Client: The binder covers a patch of loops and strands on galectin-5-like isoform X1 from Mercenaria mercenaria.

The target sequence is: MAHDEVFSTKSPPVPFVYNFGQLTTGKLVKIDGVSHANPSRFTIYIQQGGDREPHEIGMCFDARFKFNADKHVIVRNHKQGGWGTEERDIPFFPFHEGKPFSITILFQQNCFKVTVNNTDFLEFSHRFRPMEYQNTVRIDGDVQLSQVVILQRISYGQQETSTVYGECV

The starting 70-residue minibinder is: MDLTLEDLQEAMKMEAEERARRLERYKEKYLGGLSPEARFYLKSAMSAAENQDEEALEYLWKQFEEALRR

This is the structural model for those sequences.
Amino acid sequence: MAHDEVFSTKSPPVPFVYNFGQLTTGKLVKIDGVSHANPSRFTIYIQQGGDREPHEIGMCFDARFKFNADKHVIVRNHKQGGWGTEERDIPFFPFHEGKPFSITILFQQNCFKVTVNNTDFLEFSHRFRPMEYQNTVRIDGDVQLSQVVILQRISYGQQETSTVYGECV
Amino acid sequence: MDLTLEDLQEAMKMEAEERARRLERYKEKYLGGLSPEARFYLKSAMSAAENQDEEALEYLWKQFEEALRR
């Protein structure tokens, strides 16, 4: 798959905030990290601007090891004029206390596609449009980051990226 | 299941194209009939082998074995 690298950093501090510009189809955020030994949660936001309380969030991915009554739950939601309805269904919790992980979030026409450890894990259908102003990734919580990479997939009319089948089904 | 960690470690040492072909054959042969969690971890372990990440491979294989017991 052809890509342009938009941004790369190693061992950035947490909270991590980076404005990558317009959120365009094929944008991919790759996050390598290690959860703390006794974590409560960590959260990834694709959001408008760098504030802790942004007005809009295209996707919040909130991995809760133990937080209030939640244990081993991943909460996904959006924010636009307020928080939407949470999505909590997962086949299993793929993160382990003190263990490394790799997460990718791929922006597709109809959803965010999330992998964990380079394996498809879940999708979050877009709750509002347009999404291009969701220009910032923010990562916060009980995690140490080893790498954050932002790529932009390039389509040359290749089969893999040139059809509607490359969107969330 | 007769696939072993050593099989994936051997694949990891191959040249990129042969490694990809070997791992694809393993996916075709071994992913069927697994629980969703076991399938996830086996796929993840194979991806670690593809990326030549031995530490990740060993960890993910252990998770796969634990998932098989569930």

What meets what?

Consultant: Every structure and outcome here is computed, and none is measured at the bench. The binder's helix 3 lies against target residues Phe92, Pro94, Val116, Thr119 and Phe121. Helix 4 meets target His96, Lys99 and Asn117.

Client: The first candidate changes binder phenylalanine 40 to arginine and serine 44 to leucine, both in helix 3. How does it fare?

Consultant: Predicted affinity falls. Phe40 normally rests on the target's Phe92, Pro94, Val116, Thr119 and Phe121, while Ser44 hydrogen-bonds to Thr119. The candidate has no reliable placement, but arginine plausibly suits that greasy patch poorly, and leucine lacks serine's hydroxyl.

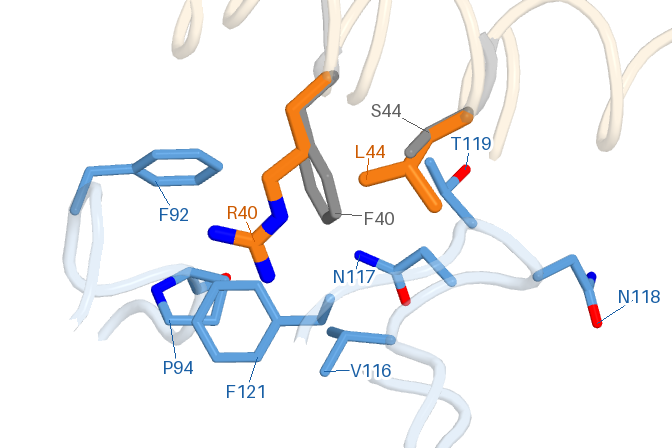
Phenylalanine 40 to arginine and serine 44 to leucine, overlaid on the earlier pose near target Phe92 and Thr119, with old side chains gray, new ones orange and target residues blue. Dashes in these pictures mark polar contacts in a single prediction; some don't hold up in repeat predictions, and the text doesn't count them.

Client: What about glutamate 37 to lysine and tyrosine 41 to isoleucine in helix 3, with tyrosine 59 to histidine in helix 4?

Consultant: It comes out behind in the prediction. Glu37 and Tyr41 lie against target Phe92, and Tyr59 touches target Lys99 and hydrogen-bonds to His96. Losing two large rings may cost packing, though the new contacts are uncertain.

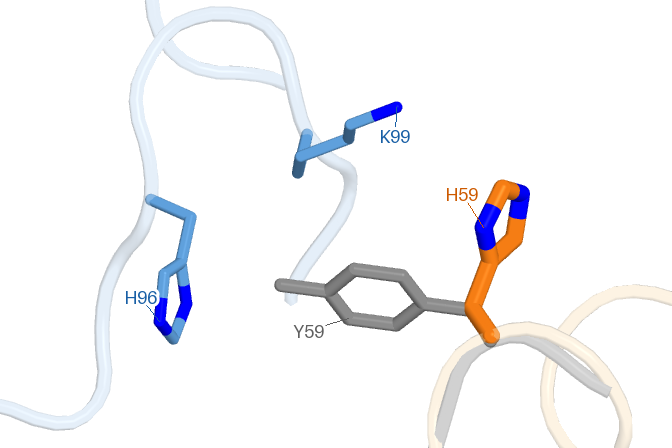
Tyrosine 59 to histidine, overlaid on the earlier pose beside target His96 and Lys99.

Client: And phenylalanine 40 to serine, with glutamine 63 to histidine in helix 4?

Consultant: Predicted affinity drops, and no dependable complex emerges. Serine is probably too small to cover Phe40's hydrophobic patch, and replacing Gln63 may disturb its hydrogen bond to target His96.

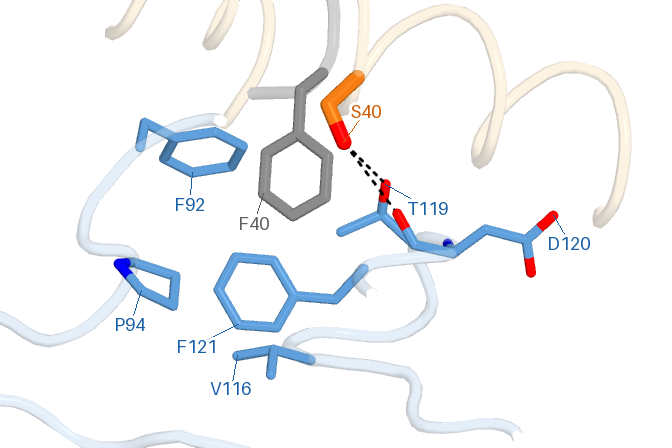
Phenylalanine 40 to serine, near target Phe92, Pro94 and Val116.

Client: Suppose we change lysine 43 to arginine in helix 3, plus leucine 60 to glutamate and glutamine 63 to asparagine in helix 4?

Consultant: That comes out behind the start in the prediction. Lys43 leans on target Thr119, and Leu60 on Asn117. Glutamate adds charge at a packing position and asparagine may fall short of target His96, but without a trustworthy structure these are guesses.

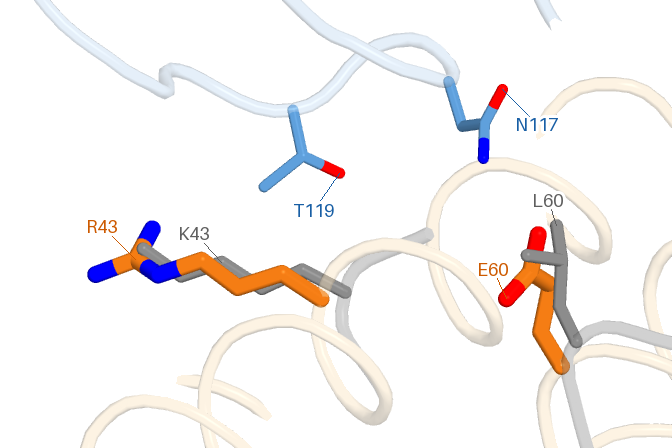
Lysine 43 to arginine and leucine 60 to glutamate, near target Asn117 and Thr119.

Client: How about phenylalanine 40 to methionine and leucine 60 to threonine?

Consultant: Predicted affinity falls, leaving the binder's position unresolved. Methionine is hydrophobic but lacks Phe40's flat face, and threonine offers target Asn117 less surface than leucine does. Either could matter.

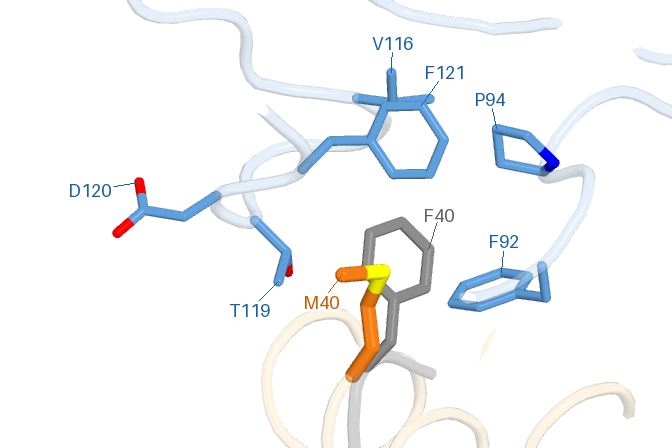
Phenylalanine 40 to methionine, near target Phe92, Val116 and Phe121.

Client: What happens with glycine 32 to serine, in a loop, and tyrosine 59 to phenylalanine?

Consultant: Predicted affinity rises sharply, making this the best design so far, and both substitutions carry forward. Phe59 still packs against target His96 and Lys99, without tyrosine's hydrogen bond, so that bond appears dispensable. Neither glycine nor serine at 32 steadily touches the target, although serine could restrain the loop. The credit cannot be divided.

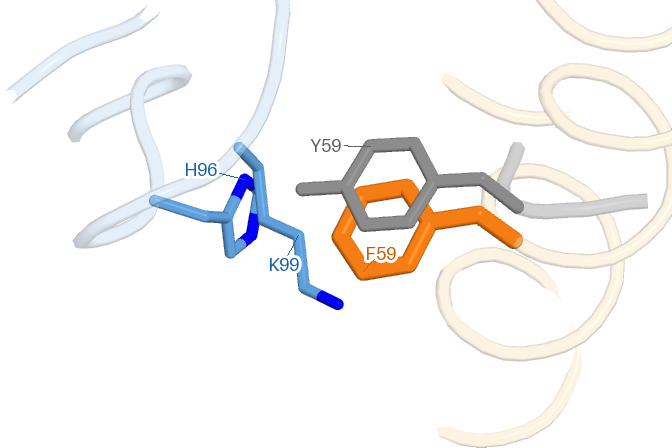
Tyrosine 59 to phenylalanine, beside target His96 and Lys99.

Client: From there, what about glutamate 37 to glutamine and lysine 43 to glutamate?

Consultant: The prediction puts it far behind the best design so far. The original residues rest on target Phe92 and Thr119, respectively, and their replacements cannot be placed reliably. Reversing the charge at 43, not far from target Asp120, is one possible cause.

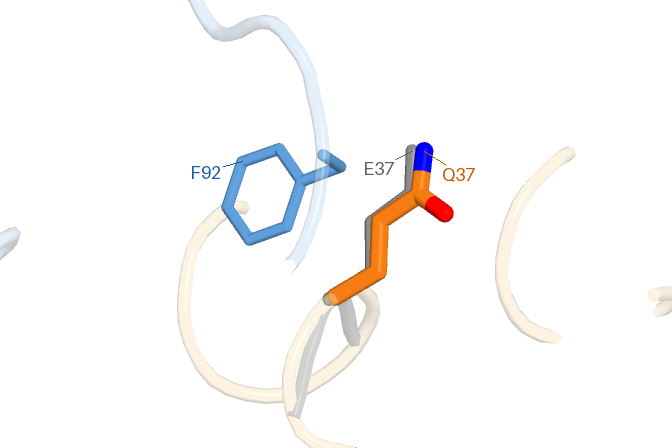
Glutamate 37 to glutamine, beside target Phe92.

Client: And glutamate 37 to aspartate, with serine 44 to aspartate?

Consultant: There is a large fall in predicted affinity, with no convincing binding arrangement. The shorter side chain at 37 may lose target Phe92. Ser44 now only grazes target Asn117 and Thr119, but a charge there could be costly to shield from water.

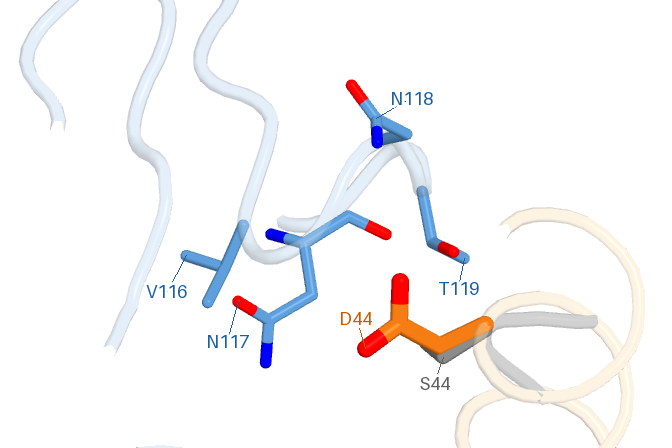
Serine 44 to aspartate, overlaid on the earlier pose near target Asn117 and Thr119.

Client: What of glutamate 37 to valine, phenylalanine 40 to isoleucine and tyrosine 41 to isoleucine?

Consultant: This comes out far behind in the prediction. All three original residues touch target Phe92, and Tyr41 now also hydrogen-bonds to His96. The new fit is undetermined, but these short, branched side chains probably cannot replace the rings, and they favor helices less than leucine would.

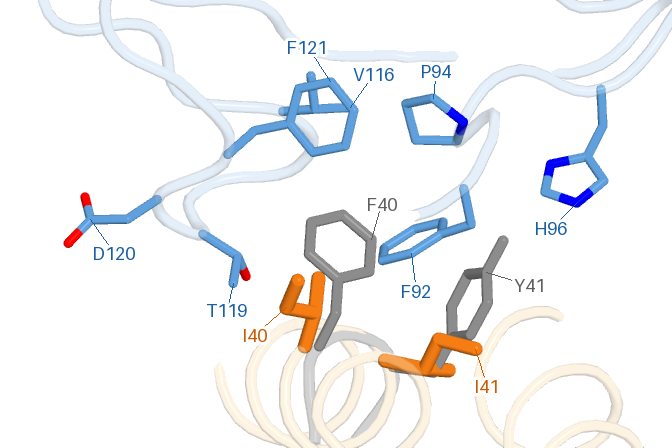
Phenylalanine 40 to isoleucine and tyrosine 41 to isoleucine, overlaid on the earlier pose near target Phe92 and His96.

Client: How does methionine 14 to glutamate, in a loop, do alongside glutamate 37 to leucine and leucine 60 to phenylalanine?

Consultant: It comes out ahead in the prediction, so all three join the best design so far. Leu37 keeps the contact with target Phe92, plausibly a better partner for leucine than for a charged residue. Where Leu60 only brushed target Asn117, Phe60 packs against Pro100. Position 14 has no steady target contact either way.

Elsewhere, binder Phe40 gains target Asn117, and Lys43 packs against Asn118 and hydrogen-bonds to its backbone. Binder Tyr41 loses target Phe92, and Gln63 loses His96. No single substitution can claim the gain.

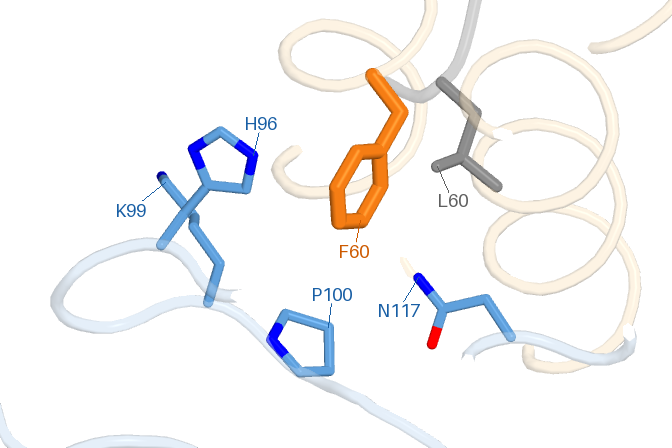
Leucine 60 to phenylalanine, near target Pro100 and Asn117.

Client: Building on that, what about tyrosine 41 to phenylalanine, serine 44 to proline and serine 47 to threonine, all in helix 3?

Consultant: Predicted affinity falls steeply. In the best design so far, these residues hydrogen-bond to target His96, Asn117 and Asn118, respectively. The candidate finds no secure placement, perhaps because hydroxyls disappear at 41 and 44 and proline tends to break helices.

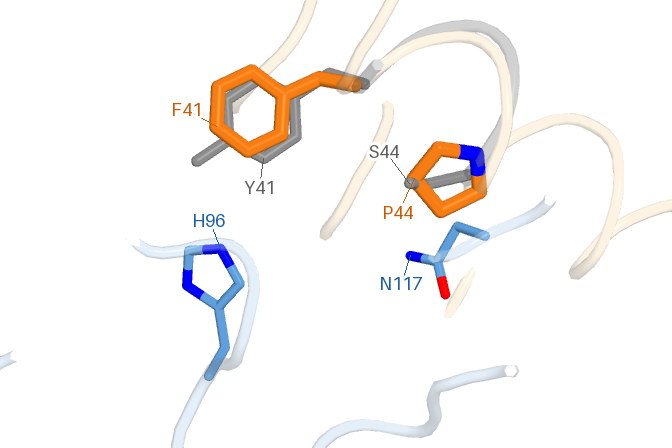
Serine 44 to proline and tyrosine 41 to phenylalanine, overlaid on the earlier pose near target His96 and Asn117.

Client: And lysine 43 to glutamate, phenylalanine 59 to methionine and phenylalanine 60 to leucine?

Consultant: It lands far behind in the prediction, and the binder sits differently. Glu43 trades target Asn118 for a salt bridge with Arg153. Met59 meets target His3 instead of His96 and Lys99, while Leu60 leaves Pro100 and skims Asp4 and Ile154. The new salt bridge apparently cannot compensate for the lost contacts.

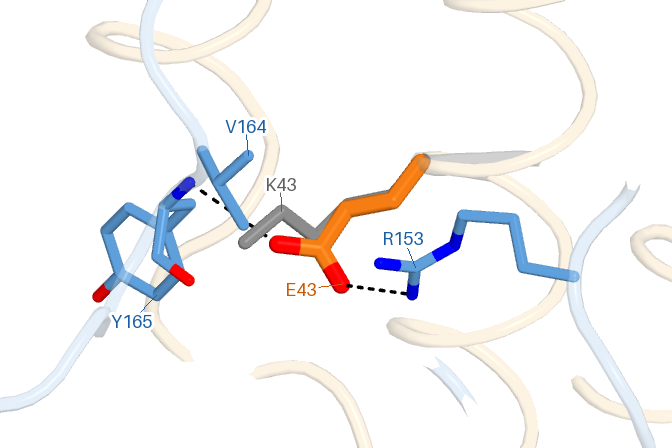
Lysine 43 to glutamate, with the old binder overlaid on the new pose near target Arg153, Val164 and Tyr165.

Client: What about leucine 37 to glutamate, serine 44 to histidine and phenylalanine 59 to tyrosine?

Consultant: Predicted affinity drops a long way, and the complex is poorly defined. Charge returns to the position facing target Phe92, and a hydroxyl to the one facing His96 and Lys99. Histidine may also crowd target Asn117, so the two reversions cannot be blamed alone.

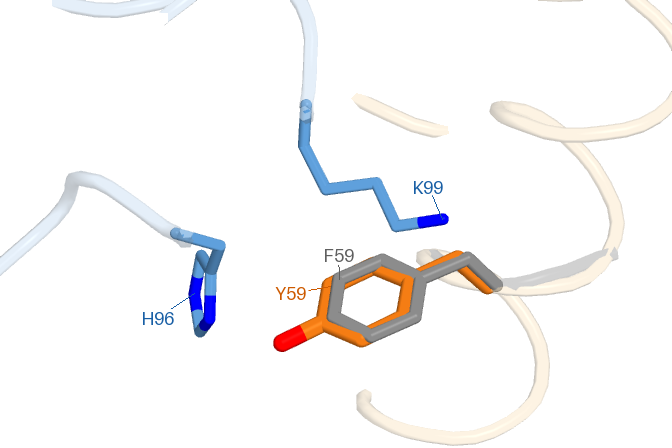
Phenylalanine 59 to tyrosine, overlaid on the earlier pose beside target His96 and Lys99.

Client: How about proline 36 to methionine in helix 3 and glutamate 58 to arginine in helix 4?

Consultant: Predicted affinity rises, and both enter the best design so far. Pro36 hardly reaches target Phe92, whereas Met36 packs against it and Pro91, plausibly extending the hydrophobic contact. Position 58 has no steady target contact before or after, but could contribute indirectly.

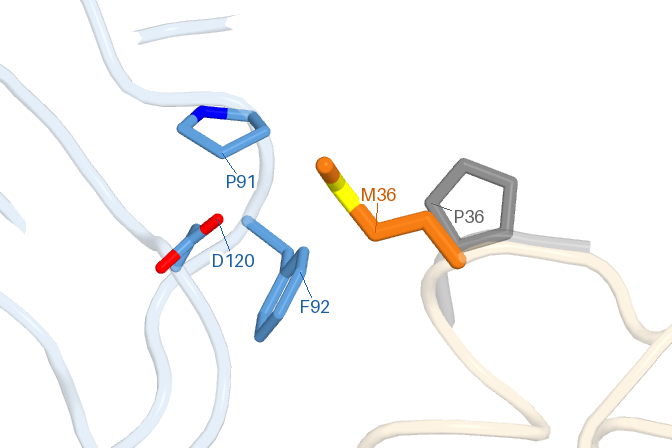
Proline 36 to methionine, near target Pro91 and Phe92.

Client: Then methionine 36 to isoleucine and phenylalanine 59 to glutamate?

Consultant: The candidate comes out far behind in the prediction, with no credible docking position. Isoleucine may lack methionine's reach toward target Pro91 and Phe92. Glutamate could in principle pair with target Lys99, but it removes the ring that lies against that residue and His96.

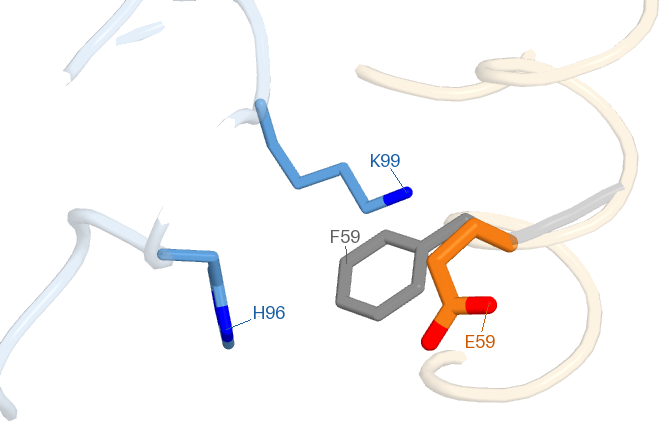
Phenylalanine 59 to glutamate, overlaid on the earlier pose beside target His96 and Lys99.

Client: And lysine 43 to histidine with serine 44 to threonine?

Consultant: Predicted affinity falls. His43 keeps the hydrogen bond to target Asn118's backbone, packs against that residue, and hydrogen-bonds to Thr119 where lysine packed. Thr44 retains serine's bond and packing with target Asn117. These contacts do not explain the loss.

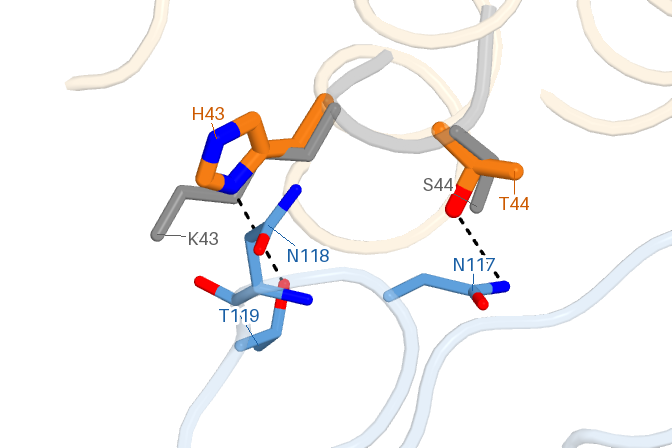
Lysine 43 to histidine and serine 44 to threonine, near target Asn117, Asn118 and Thr119.

Client: Which design is best overall?

Consultant: The one carrying Glu14, Ser32, Met36, Leu37, Arg58, Phe59 and Phe60. It comes out far ahead of the start in the prediction, with a confidently modelled interface.

Its sequence is: MDLTLEDLQEAMKEEAEERARRLERYKEKYLSGLSMLARFYLKSAMSAAENQDEEALRFFWKQFEEALRR

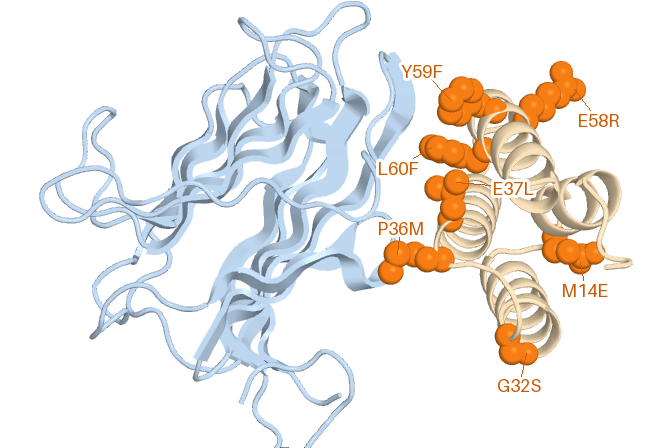
The final complex, with the target pale blue, the binder pale orange and side chains that differ from the start as orange spheres.

Client: So what does this target want from a binder?

Consultant: The predictions favor hydrophobic coverage of target Phe92 by binder Met36, Leu37 and Phe40, with the Phe40 ring also reaching Pro94 and Val116. They favor binder Phe59 against target His96 and Lys99, and Phe60 against Pro100. Binder Ala56 also touches Pro100, and Glu55 forms a salt bridge with Lys99.

The polar contacts come from binder Tyr41 to target His96, Ser44 to Asn117, and Lys43 and Ser47 to Asn118. The predictions disfavor candidates that remove the ring at 40, 41 or 59, put an acid at 43, or replace the small serine at 44. Since every substitution comes in combination, those individual preferences remain inferences.